# Reading an antibody interface, one change at a time

The starting design is an antibody Fv that sits mainly against the loops of a Flavobacteriales protein annotated as a nuclear pore complex subunit, possibly just one domain of it. Every structure and binding effect described here is a computed prediction, with no measurement behind it.

Target sequence: MQKLFIQGSKITPEISGDPESGQIQIIGRSIPENATGFYKPLLDWINSYKKEPNSKTQLSFHLDYLNSISQKIIYDILEQMVEVNSKSELIVLWKYDEDDEEILDEGKVFKSRFDLDFQLVEVPDN

Starting design: VH: EVQLVQSGAEVKKPGDSLKISCKGSGYSFTKFDTGWVRQKPGKGLEWMGIIYPRYNVIRYSPSSLGQVSISVDKSISTAYLQWSSLKASDTAMYYCARELSDNPYSPVPTVYDYWGQGTLVTVSS VL: QSVLTQPPSVSAAPGQKVTISCSGSNSNPGYIYFSWYQQLPETAPKLLIYENNKRASGIPDRFSGSKSGTSATLGITGLQTGDEADYYCGTIHLYRSKMVFGTGTKVTVL

Backbone model:
């Protein structure tokens, strides 16, 4: 299974997935004009990864903004990751910059909706 | 010819409200981020925040969050910086600046290639 | 936490070279794009360098930029009296919308 890398931009996050380390990262700003098209490679990659996941998986989000469509897609991502959690260890990190109450609050909503090891992680911002 | 033209200097008292403006011309205003930068007397540049008008995305520096409001009027290509209650410590030169790229899918990081002339705000009792 | 530290001042004679350092914290060794701005007396800042080493339009090649780890350097060769100004580095994390300016460096032409 191949590594995934999608270069970030002004309106789309950087996305990486490494099946050998079990590290999946989504970092940046998510306001894509075609959210379904942008996220399709990640969702396809996860659909393959979840069949034989690494013994330990870490999914991390570090977003400074996300629109409502991106919120729905994150929900879909987390639903697929429930299958990974049934097969191996999964930790979800929801990173938010210091004083970013909006991103923290969105993380709390996702945490409350899933029975996952979902950690809210403050990143010092100076 | 890209230009950012700011509103004129202001002399205010502590507790006054204020809204200063930055009008962009010579480019598609809504396709570029507009940032606000302050410079207190004798001090360096301090980033305050940014607005991307196309998606109404606003981000503030930690020191500006809850202290000022950034907004736009897209119909007149104008960005605003607004205080509900000025303090003496708000005395500074305020610059608006335009982001370098209008390509939303470019990996180019935000930098400011065009700057307004500045608005001097003096708050004294 | 990390601060972009610059020397307060540098000086040299006309025709000489100056370099200005801009140092970030080691606590975030991630990817950092640096920019450089010139502020002539009583004027708005002007972009010189972006993406570490790219010159803005109309900037002569005697201005150069480089990056090493969390540090950046602005070089000015063939120093001219018109280069007497304050110089600021700026940085933004690729996936953050936030920007930080350096402490500023006054260049004096002797």
């Amino acid at each position: 299974m191949q590594k995934l890398f999608i270069q970030g931009s002004k309106i789309t996050p950087e996305i990486s997935g490494d099946p050998e380390s079990g590290q999946i990262q989504i970092i940046g700003r998510s306001i894509p004009e075609n959210a379904t098209g942008f996220y399709k490679p990640l969702l396809d990659w996860i659909n393959s990864y979840k069949k034989e996941p690494n013994s330990k998986t870490q999914l991390s989000f570090h977003l400074d903004y996300l629109n409502s469509i991106s919120q729905k897609i994150i929900y879909d991502i987390l639903e697929q990751m429930v299958e990974v959690n049934s097969k191996s260890e999964l930790i979800v990190l929801w990173k938010y910059d210091e004083d970013d109450e909006e991103i923290l609050d969105e993380g709390k909503v996702f945490k409350s909706r899933f029975d996952l090891d979902f950690q809210l992680v403050e990143v010092p911002d100076n | 010819e890209v230009q950012l033209v700011q509103s004129g200097a202001e002399v205010k008292k502590p507790g006054d409200s204020l809204k200063i403006s930055c009008k962009g011309s010579g480019y598609s205003f809504t396709k570029f981020d507009t940032g606000w930068v302050r410079q207190k007397p004798g001090k360096g540049l301090e980033w305050m925040g940014i607005i991307y008008p196309r998606y109404n995305v606003i981000r503030y520096s930690p020191s500006s969050l809850g202290q000022v409001s950034i907004s736009v009027d897209k119909s007149i290509s104008t960005a605003y910086l607004q205080w509900s209650s000025l303090k003496a410590s708000d005395t500074a030169m305020y610059y608006c600046a335009r982001e370098l790229s209008d390509n939303p899918y470019s990996p180019v990081p935000t930098v400011y290639d065009y700057w307004g002339q500045g608005t001097l705000v003096t708050v004294s009792s | 936490q990390s601060v972009l530290t610059q020397p307060p001042s540098v000086s040299a004679a006309p025709g000489q070279k100056v370099t200005i350092s801009c140092s970030g914290s080691n606590s975030n060794p991630g990817y950092i794009y640096f920019s450089w701005y010139q502020q002539l007396p009583e004027t708005a800042p002007k972009l010189l360098i972006y993406e570490n080493n790219k010159r803005a339009s109309g900037i002569p090649d005697r201005f150069s930029g480089s990056k090493s780890g969390t540090s950046a350097t602005l070089g000015i060769t063939g120093l001219q009296t018109g280069d007497e100004a304050d110089y600021y580095c700026g940085t933004i994390h690729l996936y953050r919308s936030k920007m930080v300016f350096g402490t500023g460096t006054k260049v004096t032409v002797l």

Numbering runs sequentially along each chain and follows no antibody convention. Heavy-chain D33, Y52 and E99 gather around target K10, while heavy-chain CDR-H3 runs along target S9 to I11. CDR-H2 reaches target I31, E33, D64, Y65 and D100. Light-chain CDR-L3 meets target I27, R29, D64, D97 and D125.

Each variant is built from the incumbent, the best design so far, and compared with it.

## 1. Heavy-chain F32V/Y52F/R59S

Heavy-chain F32 grazes target K10, and Y52 rests against it. Heavy-chain R59 hydrogen-bonds to the backbone of target D64 and forms a salt bridge with target D100.

Together the changes are computed to be unfavorable, and the variant cannot be placed reliably on the target. It gives up an aromatic ring, a hydroxyl and a positive charge at once, so the cause is unresolved.

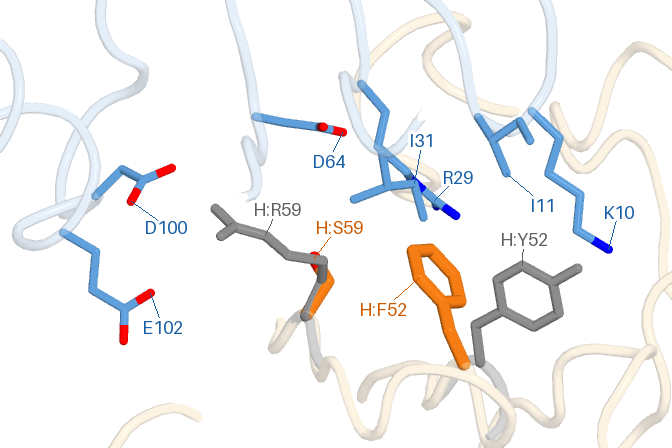
Heavy-chain R59S and Y52F, laid onto the earlier design's pose near target K10, D64 and D100, with old side chains gray, new ones orange and target residues blue. In every panel, a dashed line is a polar contact in that particular model; the text counts only contacts that most of the models share.

## 2. Heavy-chain R59S

This time only heavy-chain R59, the partner of target D64 and D100, becomes serine.

The variant is expected to be a weaker binder, and again no dependable pose emerges. Serine is short and uncharged, so it probably cannot replace arginine's reach into this acidic patch.

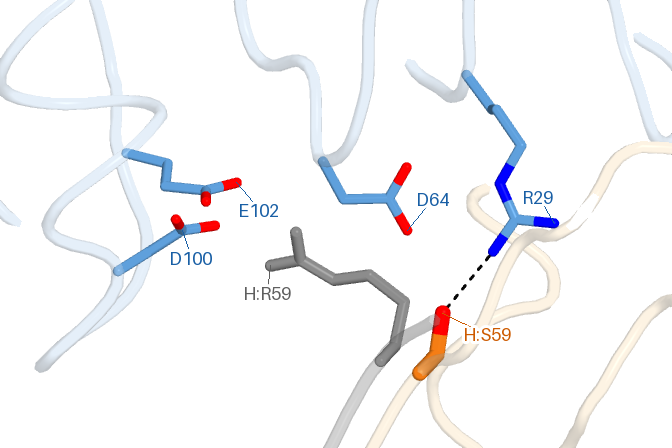
Heavy-chain R59S near target R29, D64, D100 and E102.

## 3. Heavy-chain E99D/S101T/P104S

In CDR-H3, E99 forms a salt bridge with target K10, and the S101 backbone hydrogen-bonds to the same lysine. Heavy-chain P104 lies against target I11 and uses its backbone to bond with target S9, K10 and I11.

The combination is computed to be unfavorable, with its placement uncertain. A shorter acid, an added branch or a looser backbone could each disturb the fit around target K10.

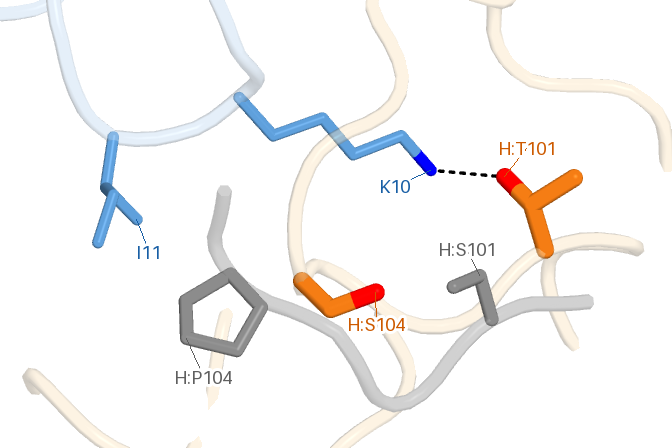
Heavy-chain P104S and S101T beside target K10 and I11.

## 4. Heavy-chain Y105N

The ring of heavy-chain Y105 leans on target I11. Asparagine is smaller and polar.

The change is computed to be about neutral. Heavy-chain N105 only brushes target S9 and I11. Light-chain Y95 trades target I27 for G8 and E14, while light-chain R96 and S97 each give up a contact. The ring appears dispensable, though these shifts may mask a cost. The incumbent stays.

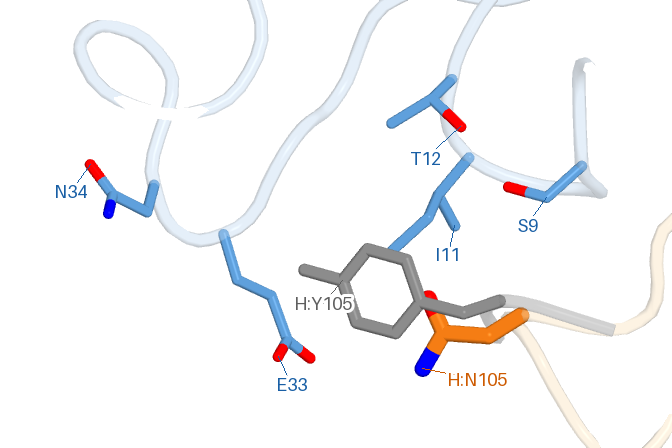
Heavy-chain Y105N near target S9, I11 and E33.

## 5. Light-chain R96S

Light-chain R96 lies against target D97 and forms salt bridges with target D97 and D125.

With serine here, the design is expected to be a weaker binder and has no trustworthy pose. The likely reason is that another acidic patch loses its positively charged partner.

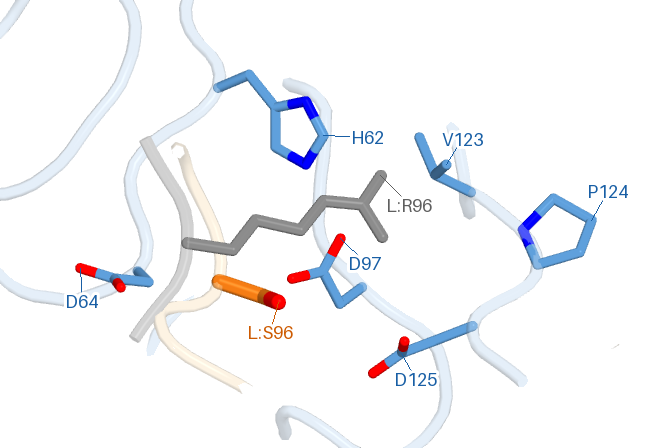
Light-chain R96S, laid onto the earlier design's pose near target H62, D97 and D125.

## 6. Heavy-chain Y105L

Heavy-chain Y105, the neighbor of target I11, now becomes leucine.

This change is computed to be unfavorable, and the binding geometry is left uncertain. Leucine might seem a natural partner for isoleucine, yet asparagine fares better. Perhaps the site prefers a flat group with some polarity, which tyrosine and asparagine both offer.

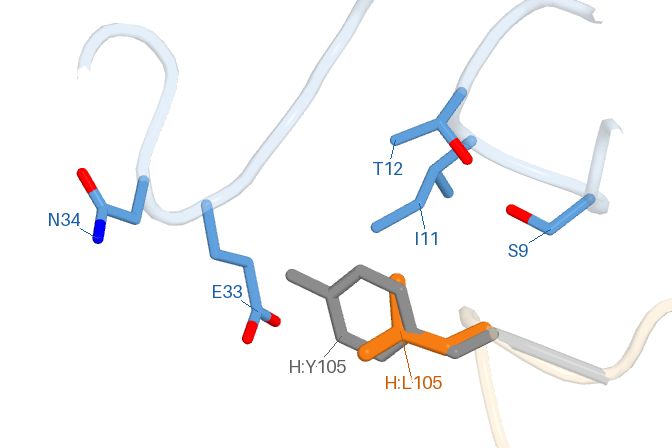
Heavy-chain Y105L near target S9, I11 and E33.

## 7. Heavy-chain R54L

Heavy-chain R54 forms a salt bridge with target E33. Leucine removes the charge.

Predicted binding is essentially unchanged, and the incumbent stands. Heavy-chain L54 makes no lasting contact, and the bridge from heavy-chain R59 to target D100 also disappears. Salt bridges evidently differ in value: the one to E33 may add little because water can satisfy both charges instead.

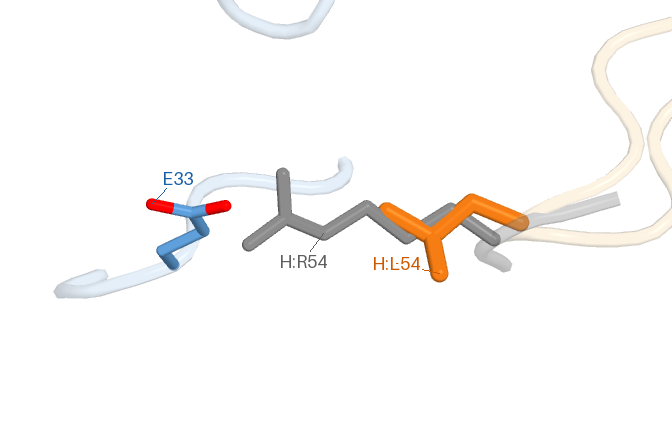
Heavy-chain R54L and target E33.

## 8. Heavy-chain S101P

Heavy-chain S101, whose backbone hydrogen-bonds to target K10, becomes proline.

The result is expected to be a weaker binder, and it cannot be positioned with confidence. Proline restricts backbone angles and removes the amide hydrogen, either of which could upset the loop's shape.

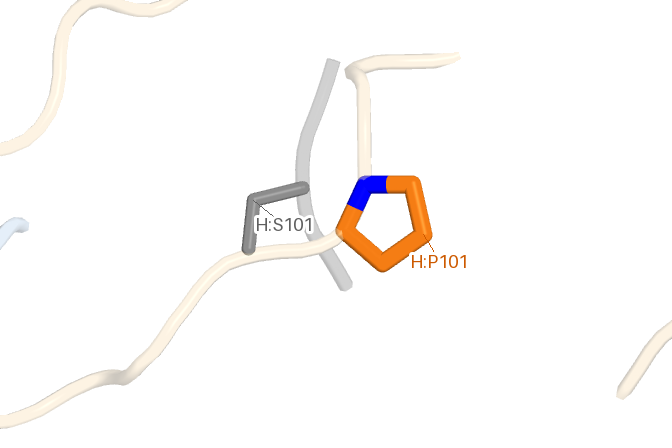
Heavy-chain S101P, with no target residue close enough to be drawn.

## 9. Heavy-chain Y55D/V57T and light-chain S97T

Heavy-chain Y55 touches target I31 and hydrogen-bonds to target E33, while heavy-chain V57 meets target Y65. Light-chain S97 hydrogen-bonds to target R29 and D64.

The set is computed to make little difference and is not kept. Heavy-chain D55 only skims target I31, and T57 contacts target I31 and Y65. Light-chain T97 still bonds to target D64 and now rests against R29. New contacts with target E14, D99 and N126 may offset losses at E33, I27 and D97.

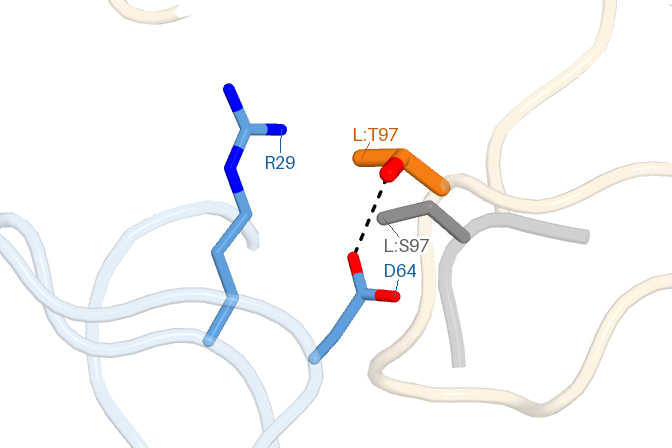
Light-chain S97T beside target R29 and D64.

## 10. Heavy-chain D33R/Y55V/P104L

Heavy-chain D33 forms a salt bridge with target K10. Heavy-chain Y55 meets target I31 and E33, and P104 lines target S9 to I11.

These changes are computed to be unfavorable, and no convincing pose is found. Putting a positive charge beside a lysine is a plausible cause, but the other two changes may contribute.

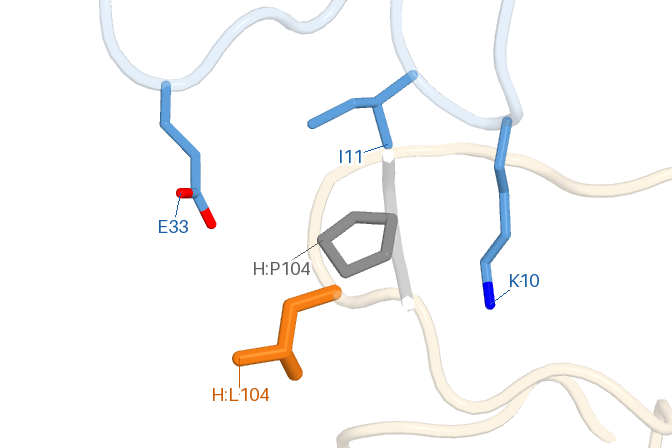
Heavy-chain P104L, laid onto the earlier design's pose near target K10, I11 and E33.

## 11. Light-chain Y31R

Light-chain Y31, in CDR-L1, has no persistent contact with the target. Arginine brings a long, positively charged side chain.

This variant is expected to be a stronger binder and becomes the incumbent. Light-chain R31 forms a salt bridge with target E14, which probably explains the gain: an idle position now has a complementary partner. Light-chain Y95 also moves from target I27 to G8 and S9, and R96 no longer lies closely against target D97.

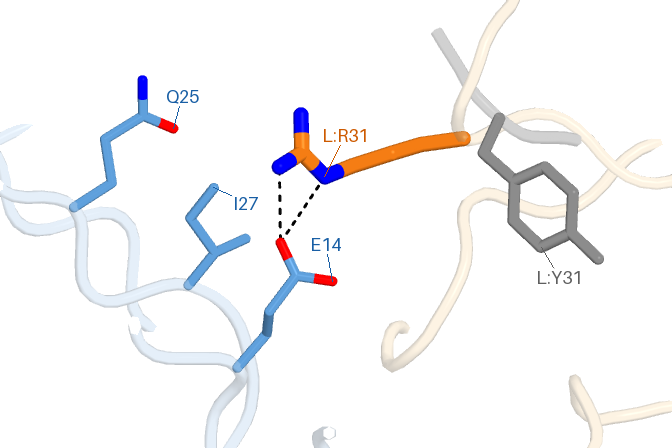
Light-chain Y31R near target E14, Q25 and I27.

## 12. Heavy-chain P107N

Heavy-chain P107 sits against target Q7. Asparagine frees the backbone and adds a polar amide.

The change is computed to be favorable and joins light-chain Y31R in the incumbent. Heavy-chain N107 still touches target Q7. Light-chain N26 gains contact with target N126, while Y95 leaves target S9. The contacts offer no clear explanation, although a less constrained loop may settle more easily.

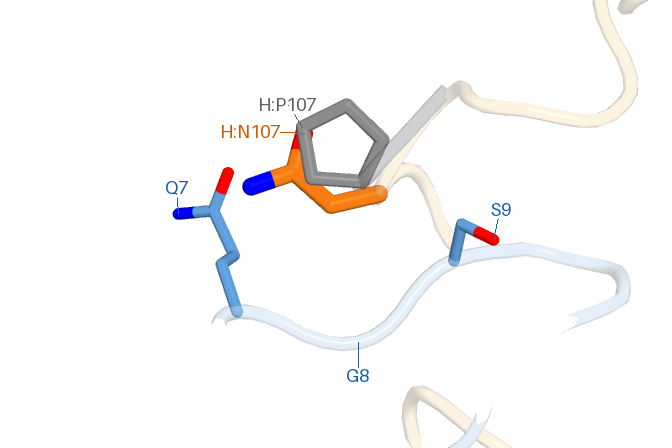
Heavy-chain P107N beside target Q7, G8 and S9.

## 13. Heavy-chain P109T

Heavy-chain P109, also in CDR-H3, has no regular partner on the target. It becomes threonine.

The design is expected to be a much weaker binder. Heavy-chain T109 makes only glancing contact with target K10. Light-chain S97 gains a backbone hydrogen bond to target D64, but the incumbent's salt bridges from heavy-chain R59 to target D64 and E102 vanish, as does the contact of heavy-chain P62 with target D99. Such distant losses suggest that this proline shapes the loop and thereby orients the Fv.

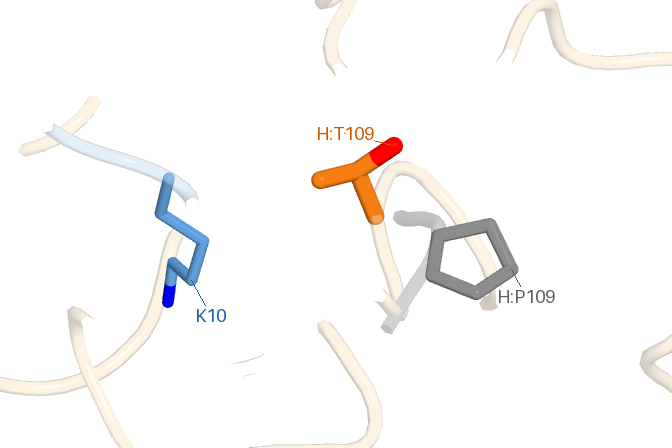
Heavy-chain P109T near target K10.

## 14. Heavy-chain P104L

Heavy-chain P104 touches target I11 and makes backbone hydrogen bonds to target S9, K10 and I11. Here it is changed on its own.

Leucine is computed to be unfavorable. It contacts target K10 and I11 but loses the backbone bond to I11. Heavy-chain Y52 gains contact with target R29, while light-chain R96 loses its backbone bond to that residue. Proline probably holds the backbone in a pairing geometry that extra bulk cannot make up for.

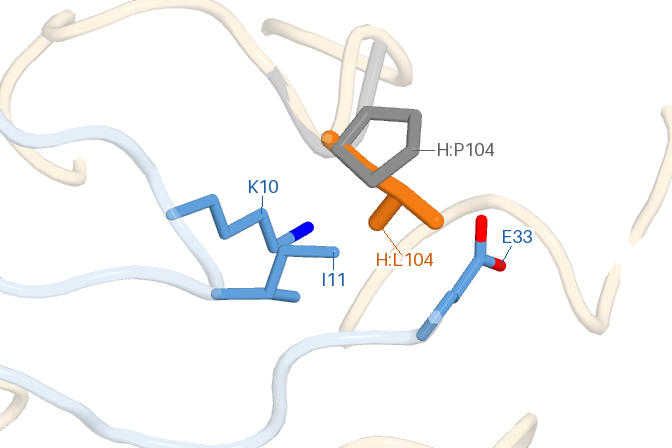
Heavy-chain P104L near target K10, I11 and E33.

## 15. Heavy-chain Y55Q/N103D and light-chain S97T

In the incumbent, heavy-chain Y55 touches target I11, I31 and E33 and hydrogen-bonds to E33. Heavy-chain N103 lightly contacts target K10. Light-chain S97 hydrogen-bonds to target R29 and D64.

The variant is expected to be a stronger binder, and all three changes are kept. Heavy-chain Q55 retains both isoleucine contacts and the bond to target E33. Light-chain T97 keeps its bond to target D64 but not to R29. Heavy-chain D103 still only grazes target K10, though its charge may attract the lysine. No single change can be credited.

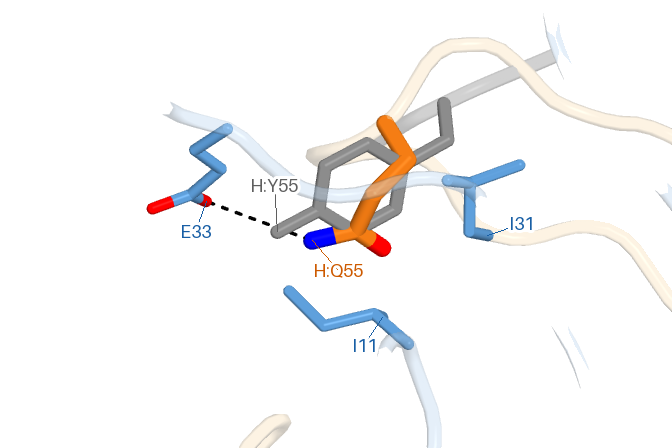
Heavy-chain Y55Q near target I11, I31 and E33.

## What this target wants

The best design carries heavy-chain Y55Q/N103D/P107N and light-chain Y31R/S97T. It is expected to be a much stronger binder than the starting design, with moderate confidence in the modelled interface.

Final design: VH: EVQLVQSGAEVKKPGDSLKISCKGSGYSFTKFDTGWVRQKPGKGLEWMGIIYPRQNVIRYSPSSLGQVSISVDKSISTAYLQWSSLKASDTAMYYCARELSDDPYSNVPTVYDYWGQGTLVTVSS VL: QSVLTQPPSVSAAPGQKVTISCSGSNSNPGRIYFSWYQQLPETAPKLLIYENNKRASGIPDRFSGSKSGTSATLGITGLQTGDEADYYCGTIHLYRTKMVFGTGTKVTVL

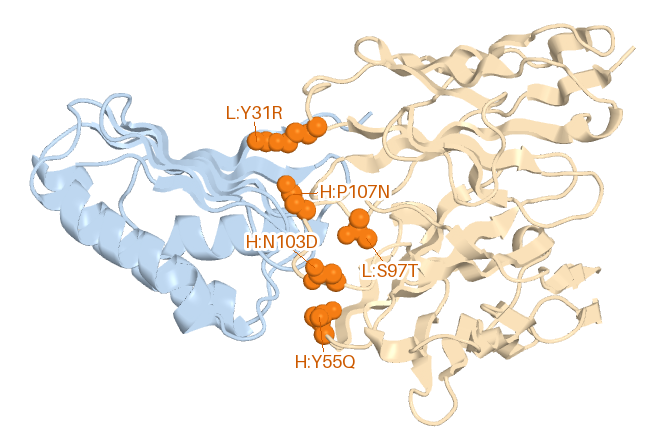
The whole final complex, with the target pale blue, the binder pale orange and side chains that differ from the start as orange spheres.

The predictions favor long, positive side chains facing the target's acids: heavy-chain R59 for D64, D100 and E102, light-chain R96 for D97, and light-chain R31 for E14. The bridge from heavy-chain R54 to target E33 appears optional. Target K10 is modelled with acidic partners at heavy-chain 33 and 99, although neither position is tested alone.

Along target S9 to I11, the predictions favor preserving the shape of CDR-H3, with serine at heavy-chain 101, proline at 104 and 109, asparagine at 107, and tyrosine or asparagine at 105. Hydrogen-bonding side chains at heavy-chain 55 and light-chain 97 fit target E33 and D64, on evidence from combined changes only.

They disfavor trimming heavy-chain R59 or light-chain R96 to serine, placing proline at heavy-chain 101, and using leucine at heavy-chain 104 or 105. The largest predicted loss comes from replacing heavy-chain P109, so lack of target contact is not enough to make a position safe to change.